# A nanobody at the tryptophan loop of an MmcQ-like protein

A tryptophan in a loop was the most distinctive residue of this site on an MmcQ-like protein, offering a broad ring for packing. The site also included a methionine, other aromatic residues and several lysines and arginines.

Target sequence: MPDAEDVRRIALSLPDTTEKVAWSMPTFRVAGKMFATLPEDETSIAVRCPKEERDELALAEPEKFWIAGHEAQFAWVRVRLAALEDEGELRDILADSWRQAAPPRLLEAHPRLGLPPEEARSGRSPRP

Starting nanobody (VHH): EVQLVESGGGLVQAGGSLRLSCVASGITFSDYQTAWYRQPPGNERDWVATISDEEISYADSVKGRFTVSRDNAKNTLYLQMNSLEPEDTATYYCWDWDEFIWGQGTLVTVSS

Backbone model:
């Protein structure tokens, strides 16, 4: 079961990623653009997620994904760490969010980072 | 120190117009997700408009009357408010998602 140390380690392993504390909370940023937060109680993270996909995830797996009321107008989702299967799932979530924030030069340098494995073709769409 | 400073609020008659500004200091204002919110007297803070590099969106109550824009060279977010109604009376706040920061607000009062 992933914890806050796993979040920090995995997020900082992503290309050009830094940590900046804002409002007493770690934020993780690629080239200055925020893609993940680790709220102070360290039981969840928040990451970028397109609104339609976010709404589908929160409906399908409410024990894992939810939408904070004040964040509903942004492409952002909360993820409960205790509901994650393993580090691999955490890594996939963080990398997908990183890809949404990364500038074109990093996407070109790491064309597969944050995309699902090629053999995974059902209903899940990577974002370019 | 990072700050957002709203201005342009005031008293206006119904049907009038105001242009609000939000100037960022201490950082380069982000292009990604920035927004206007408003808090009517005695009520919760309500979303008004969001602007990002991919889209602009508005609350239903302001569509067609309000226009959000951003001038990144001047580090400024704007809200043009036309056809103002008494129900638009509120303190208006800007929000920068990348920095997780609110401005201190500017009061708009619309009299009938």
């Amino acid at each position: 079961m992933p914890d806050a140390e796993d979040v920090r380690r995995i997020a900082l392993s992503l290309p050009d990623t830094t940590e900046k504390v804002a409002w007493s909370m770690p934020t993780f940023r690629v080239a200055g653009k925020m893609f993940a937060t680790l709220p102070e109680d360290e039981t969840s993270i928040a990451v970028r997620c397109p609104k339609e996909e976010r709404d589908e995830l929160a409906l399908a797996e409410p024990e894992k994904f939810w939408i904070a009321g004040h964040e509903a107008q942004f492409a952002w989702v909360r993820v409960r760490l205790a509901a994650l299967e393993d580090e691999g799932e955490l890594r996939d979530i963080l990398a997908d969010s990183w890809r949404q924030a990364a500038p074109p030069r990093l996407l070109e340098a790491h064309p597969r980072l944050g995309l699902p494995p090629e053999e995974a073709r059902s209903g899940r769409s990577p974002r370019p | 120190e990072v700050q957002l400073v709203e201005s342009g609020g005031g008293l206006v008659q119904a049907g009038g117009s105001l242009r609000l500004s939000c100037v960022a200091s201490g950082i380069t204002f982000s292009d990604y997700q920035t927004a206007w919110y408003r808090q009517p007297p005695g009520n919760e803070r309500d979303w008004v408009a969001t602007i990002s590099d991919e889209e602009i969106s508005y609350a239903d109550s302001v569509k067609g009357r309000f226009t959000v824009s951003r001038d990144n060279a001047k580090n400024t977010l704007y809200l043009q408010m036309n056809s103002l109604e008494p129900e638009d009376t509120a303190t208006y706040y800007c929000w920068d998602w990348d920095e997780f920061i609110w401005g201190q607000g500017t009061l708009v009062t619309v009299s009938s």

All structures were predicted, and every effect came from comparing modelled interfaces rather than from measurement. Residues are numbered sequentially along each chain, not by an antibody scheme, and belong to the nanobody unless marked as the target's. Each mutant was built on and compared with the current lead, initially the starting nanobody, whose position on the target was uncertain.

## CDR3 and the tryptophan loop

Q33E in CDR1 with F100L in CDR3 left predicted affinity about the same. The mutant did take up a defined position, with E33 forming a salt bridge to target R48 and lying against target F74. L100 packed against target A22 and M34, and its backbone hydrogen-bonded to target W23. These plausible contacts brought no clear gain, and neither change was kept.

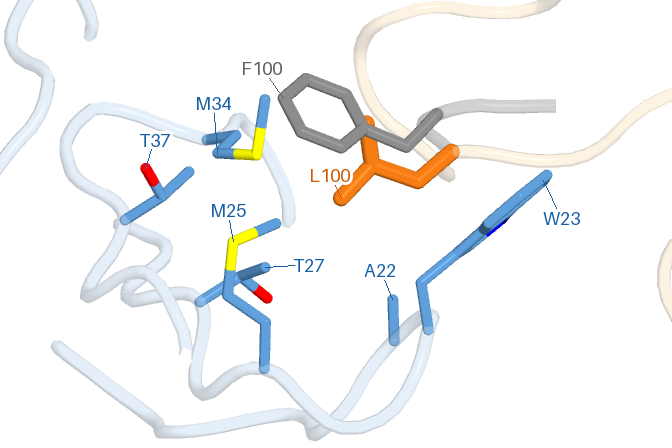
F100L beside target A22, W23 and M34, with the old side chain gray, the new one orange and target residues blue. The close-ups each come from a single predicted structure, whose polar contacts are dashed; a bond that most other predictions lack is treated as absent in the text.

Y32D in CDR1 with D98L in CDR3 gave a poorer predicted binder and was discarded. One change traded a ring for a charge, and the other a charge for a hydrocarbon. Neither design was placed reliably, so contacts could not explain the decline.

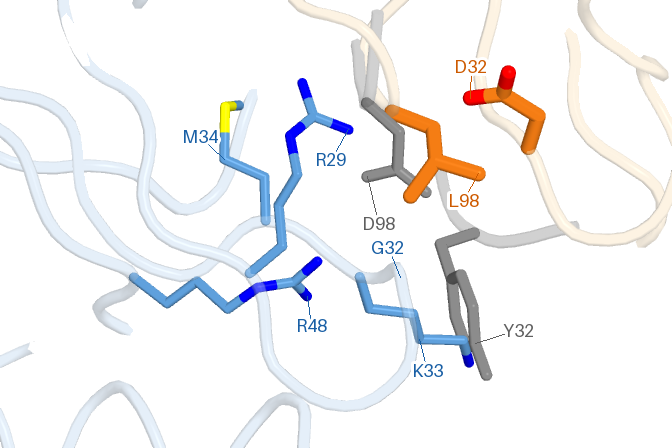
D98L and Y32D with target R29, K33, M34 and R48.

E99G, in CDR3, was expected to reduce affinity and was also dropped. The position on the target remained uncertain, but glycine removes a polar side chain and loosens the backbone, and either might have mattered.

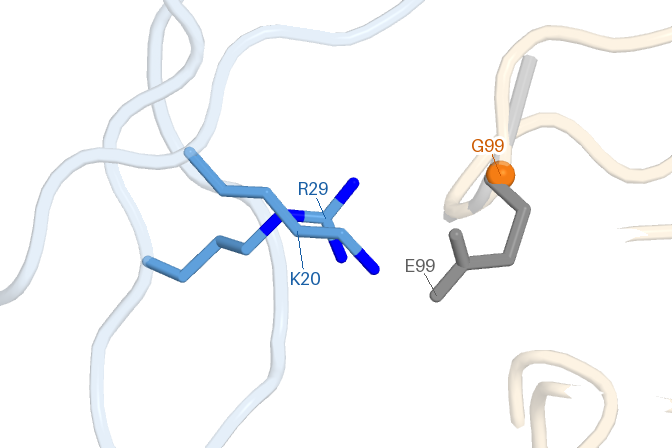
E99G with target K20 and R29.

The CDR3 changes W97F and F100V were expected to enhance affinity, and this mutant became the current lead. The nanobody now had a defined position. F97 sat against target M34, F74 and W76, while V100 met target A22 and W23 and made a backbone hydrogen bond to that tryptophan. Smaller hydrophobic side chains may have let the loop settle in, though the credit could not be divided.

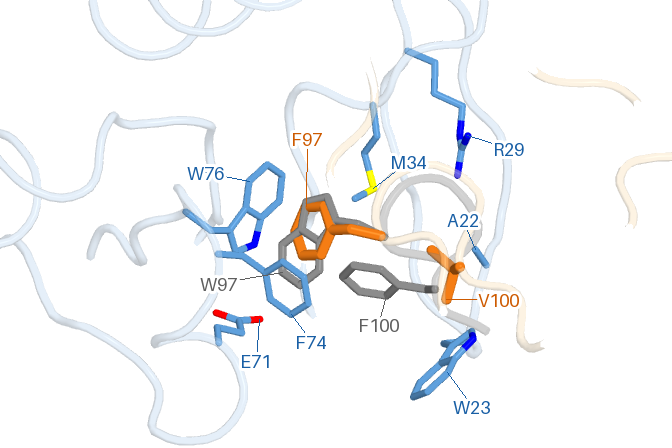
F100V and W97F with target A22, W23, M34, F74 and W76.

## The target's basic residues

Combining F97Y with D98W produced a much poorer predicted binder, which was rejected. In the current lead, D98 formed a salt bridge with target R48 and a backbone hydrogen bond to target R29. The mutant could not be placed with confidence. Tryptophan may have crowded this polar spot, or the tyrosine hydroxyl may have suited the hydrophobic surroundings of F97 badly.

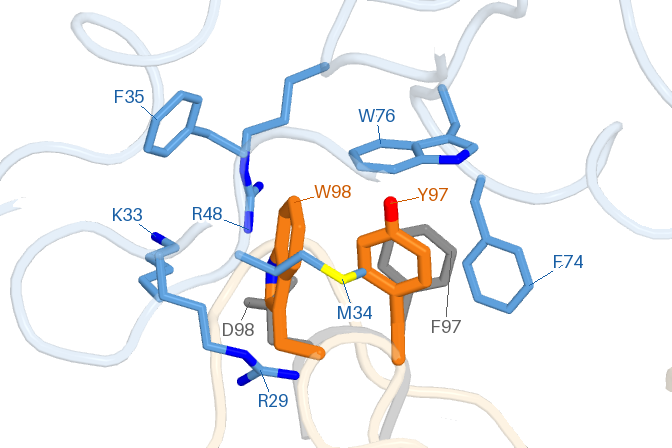
D98W and F97Y, laid onto the earlier design's pose, with target R29, M34, R48, F74 and W76.

D31S in CDR1 with E99L was expected to reduce affinity sharply and was not retained. D31 had only grazed target K33, whereas E99 had formed salt bridges with target K20 and R29. The mutant lacked a reliable placement, and a leucine facing those basic groups seemed the likelier cause.

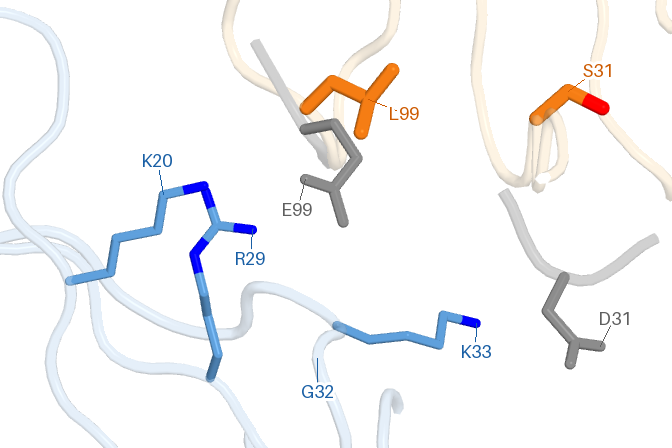
E99L and D31S with target K20, R29 and K33.

Predicted affinity also fell steeply with F97M and D98S, so the current lead stood. No dependable arrangement emerged. Methionine lacks the flat ring that had rested against target F74 and W76, and serine cannot form a salt bridge with target R48. Either loss could have contributed.

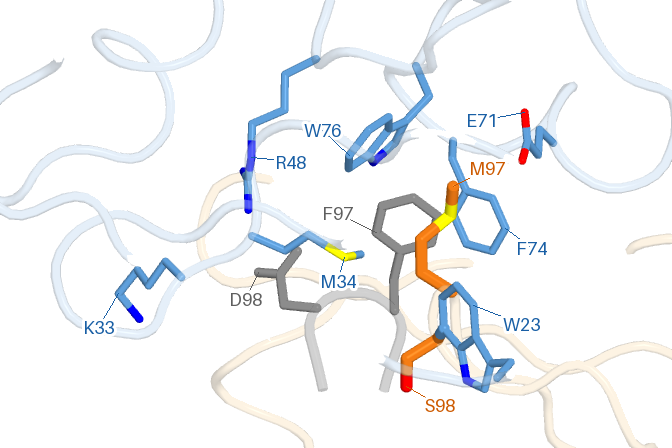
F97M and D98S with target M34, R48, F74 and W76.

E55L in CDR2 with D98N made a poorer predicted binder and was set aside. E55 had lain along target K51 and paired with its charge, so the mutant gave up this salt bridge and the one to target R48 at once. Its placement became uncertain, and the two effects could not be separated.

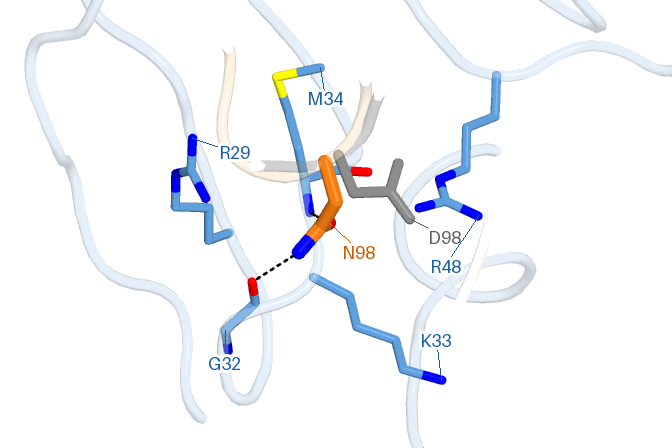
D98N with target R29, M34 and R48.

With D31W and D98V, the expected result was a large reduction in affinity, and neither was adopted. The defined binding position disappeared. A bulky ring near target K33 may have obstructed the approach, while valine offered target R48 no polar partner.

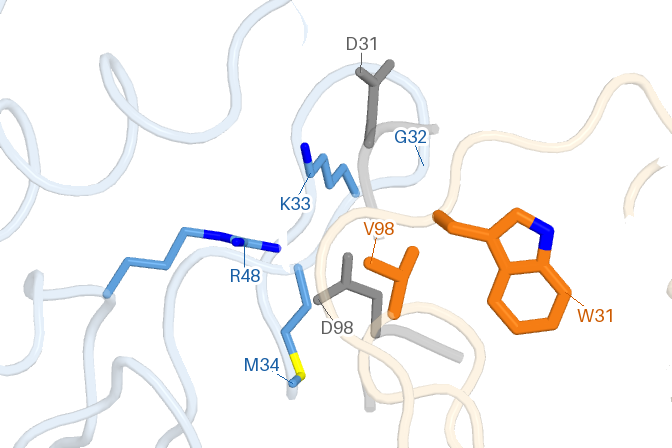
D98V and D31W, laid onto the earlier design's pose, with target K33, M34 and R48.

## CDR1, CDR2 and the hydrophobic surface

D31G alone gave a better predicted binder and became the current lead. Where aspartate had brushed target K33, the glycine backbone hydrogen-bonded to target R48. Removing the side chain probably let CDR1 approach more closely or bend more favorably. The gain came despite the loss of the salt bridge between E55 and target K51.

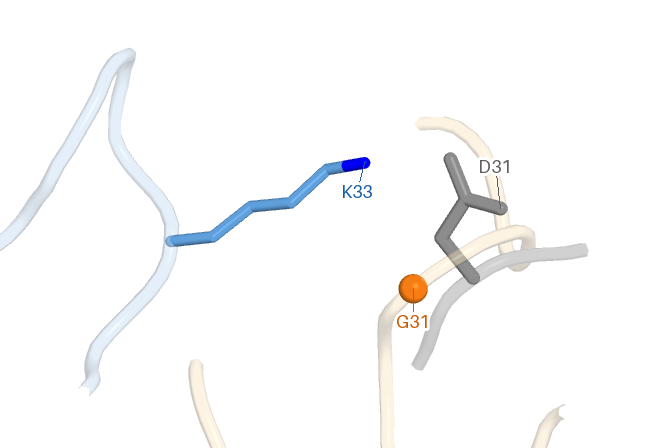
D31G with target K33.

S30G in CDR1 with E55Q made little difference to predicted affinity and was not carried forward. G30 gained a backbone hydrogen bond to target K33, which serine had scarcely reached. Q55 still lay against target K51 but lost the hydrogen bond E55 had made to its backbone. The effects may have cancelled, or both may have been small.

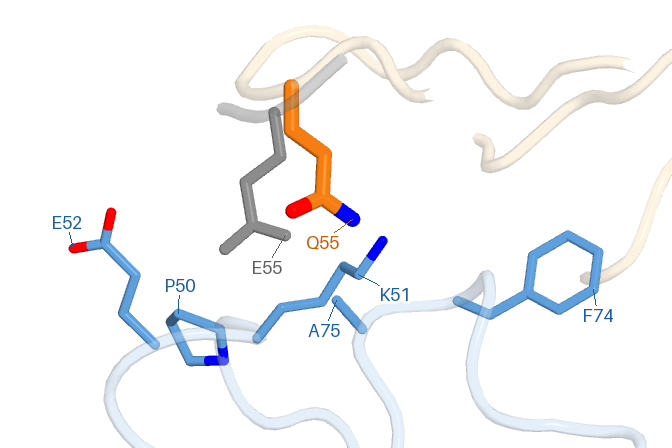
E55Q with target P50, K51 and E52.

T34L in CDR1 with V100L was expected to enhance affinity greatly, and the pair entered the current lead. V100 had by then been touching only target W23. The longer leucine reached target A22 and M34 as well and made a backbone hydrogen bond to target W23. Residue 34 had no consistent target contact before or after, so fuller packing at 100 was the more visible explanation, although L34 might have helped by shaping the nanobody. Elsewhere, E55 regained its salt bridge to target K51, and S57 lost a hydrogen bond to that lysine.

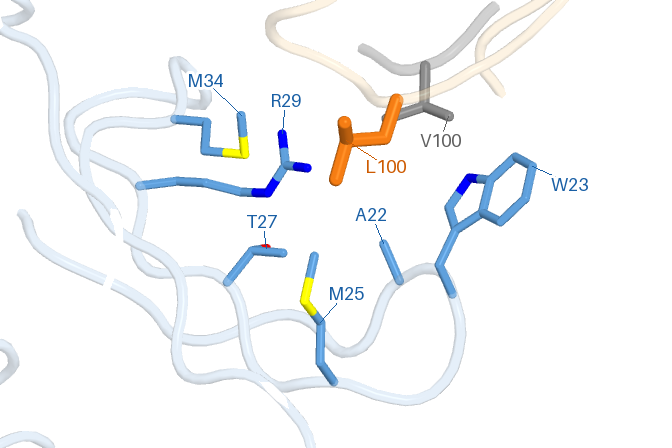
V100L with target A22, W23 and M34.

The mutant carrying S57L in CDR2 and F97W was a poorer predicted binder and was passed over. L57 lay against target Q73, whereas serine had just skimmed target K51. W97 kept the contacts with target M34, F74 and W76 and added target E71. The extra contacts did not explain the decline, though either larger side chain might have strained the fit.

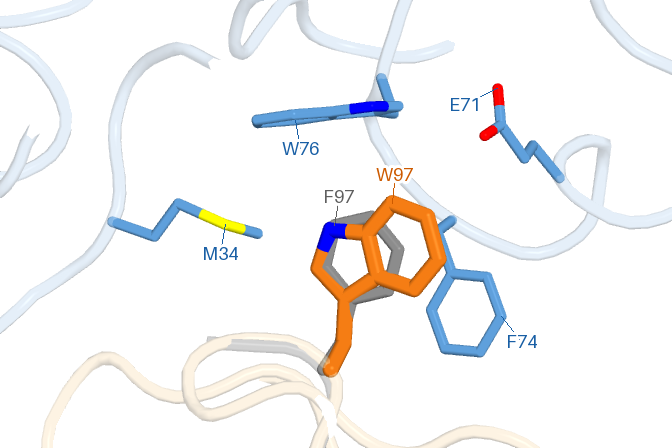
F97W with target M34, E71, F74 and W76.

Two CDR1 changes, Y32R and A35V, were expected to reduce affinity severely and were abandoned. Y32 had rested on target K33 and A35 on target F74, but the mutant had no trustworthy placement. Arginine may have been repelled by the lysine, and valine may have been too large for the space beside the ring.

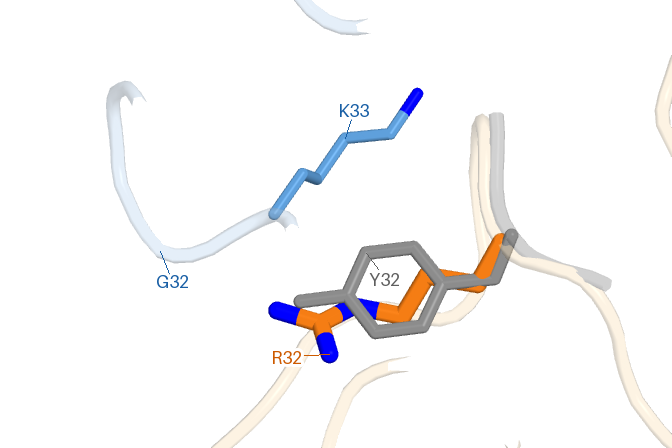
Y32R with target G32 and K33.

Q33L with L100R yielded a far poorer predicted binder, leaving the current lead in place. Q33 had packed against target F74 and A75 and hydrogen-bonded to the latter's backbone, a bond that a leucine side chain cannot make. R100 put a charge where leucine had met hydrophobic target A22, W23 and M34. Either could explain why the model no longer found a convincing arrangement.

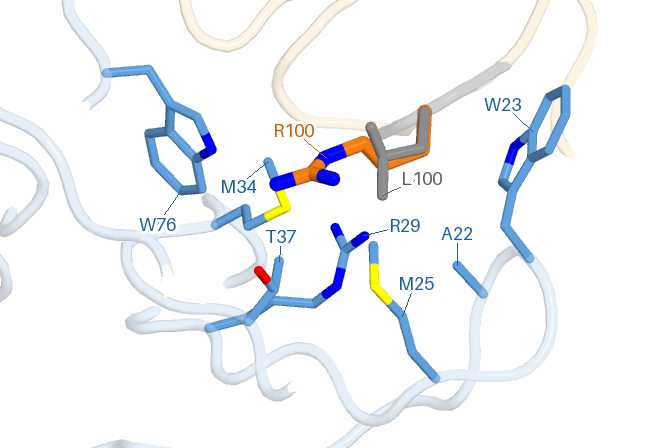
L100R, laid onto the earlier design's pose, with target A22, W23 and M34.

## Polar contacts of CDR3 and CDR2

D98N by itself left predicted affinity essentially unchanged and was not kept. Asparagine lost the salt bridge to target R48, retained the backbone hydrogen bond to target R29, and bonded to the backbones of target G32 and M34. A polar group of similar size apparently served as well as the charge. This cast suspicion on E55L in the earlier pairing, although the background had since changed.

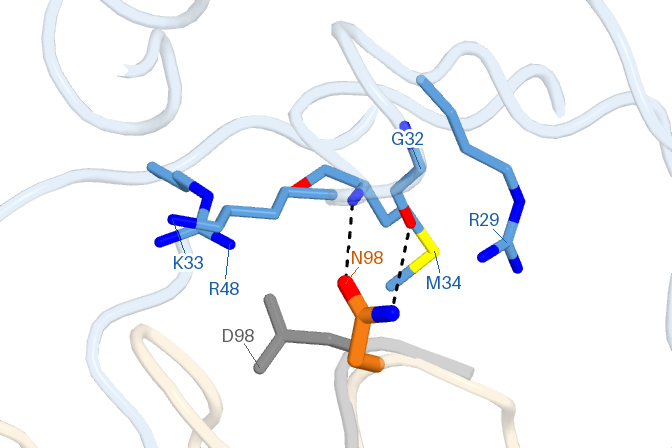
D98N with target R29, G32, M34 and R48.

E55G and S57T, both in CDR2, made a better predicted binder, which took over as the current lead. G55 gave up the packing and salt bridge with target K51, and T57, like serine, made only glancing contact with it. Neighboring E54, however, gained a hydrogen bond to the backbone of target K51. Glycine may have allowed the loop to adjust, but its effect was not isolated.

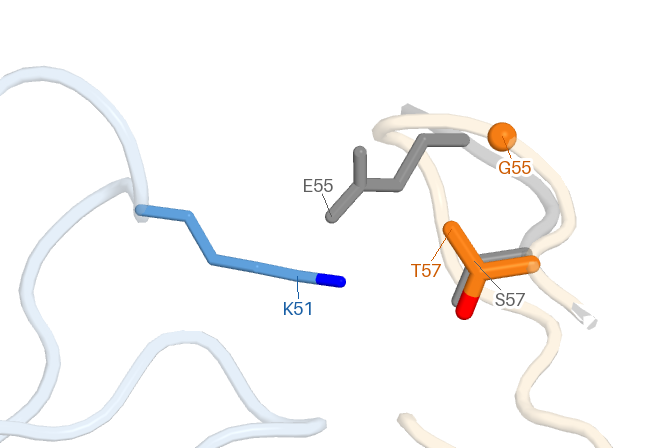
E55G and S57T with target K51.

E99Q was neither a better nor a poorer predicted binder to any clear degree, so E99 stayed. In place of the salt bridge to target R29, glutamine hydrogen-bonded to that arginine through both side chain and backbone, and also to the backbone of target G32. D98 exchanged its backbone bond to target R29 for one to the backbone of target M34. Hydrogen bonds again seemed to compensate for a lost charge.

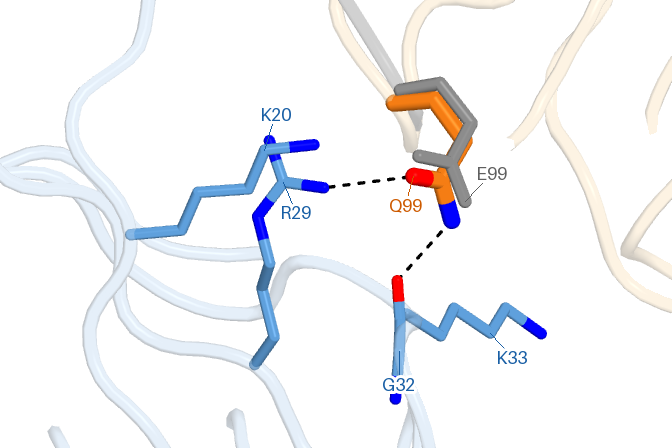
E99Q with target K20, R29 and G32.

## What the site favored

The best design carried D31G, T34L, E55G, S57T, W97F and F100L relative to the start. It was a far better predicted binder, with a confidently modelled interface.

Final sequence: EVQLVESGGGLVQAGGSLRLSCVASGITFSGYQLAWYRQPPGNERDWVATISDEGITYADSVKGRFTVSRDNAKNTLYLQMNSLEPEDTATYYCWDFDELIWGQGTLVTVSS

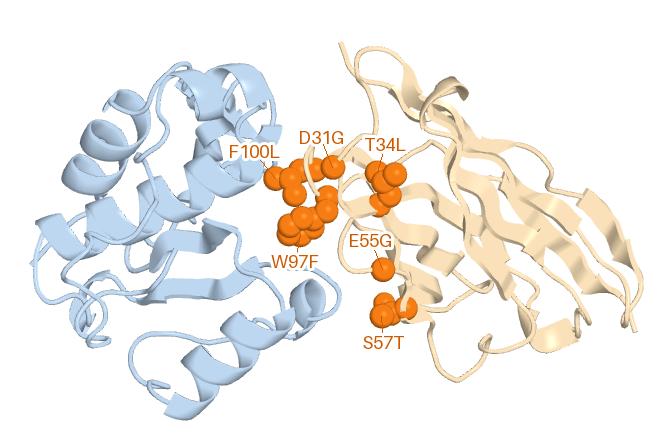
The whole final complex, with the target pale blue, the nanobody pale orange and side chains that differ from the start as orange spheres.

The predictions favored a hydrophobic center built on CDR3, with phenylalanine at 97 against target M34, F74 and W76, and leucine at 100 against target A22, W23 and M34. W95 and framework W102 also covered target W23, while Q33, A35, T50 and W95 surrounded target F74.

Beside this center, target R29 and R48 favored polar partners: aspartate or asparagine at 98, and glutamate or glutamine at 99. Glycine was preferred at 31, where its backbone bonded to target K33 in the final model. G55 with T57 suited the edge near target K51, where a salt bridge was dispensable.

The predictions argued against hydrophobic residues at 98 or 99, glycine at 99, arginine at 32 or 100, and replacing F97 with tyrosine, methionine or tryptophan. Except for glycine at 99, these warnings came from paired changes and applied most firmly to the combinations tested.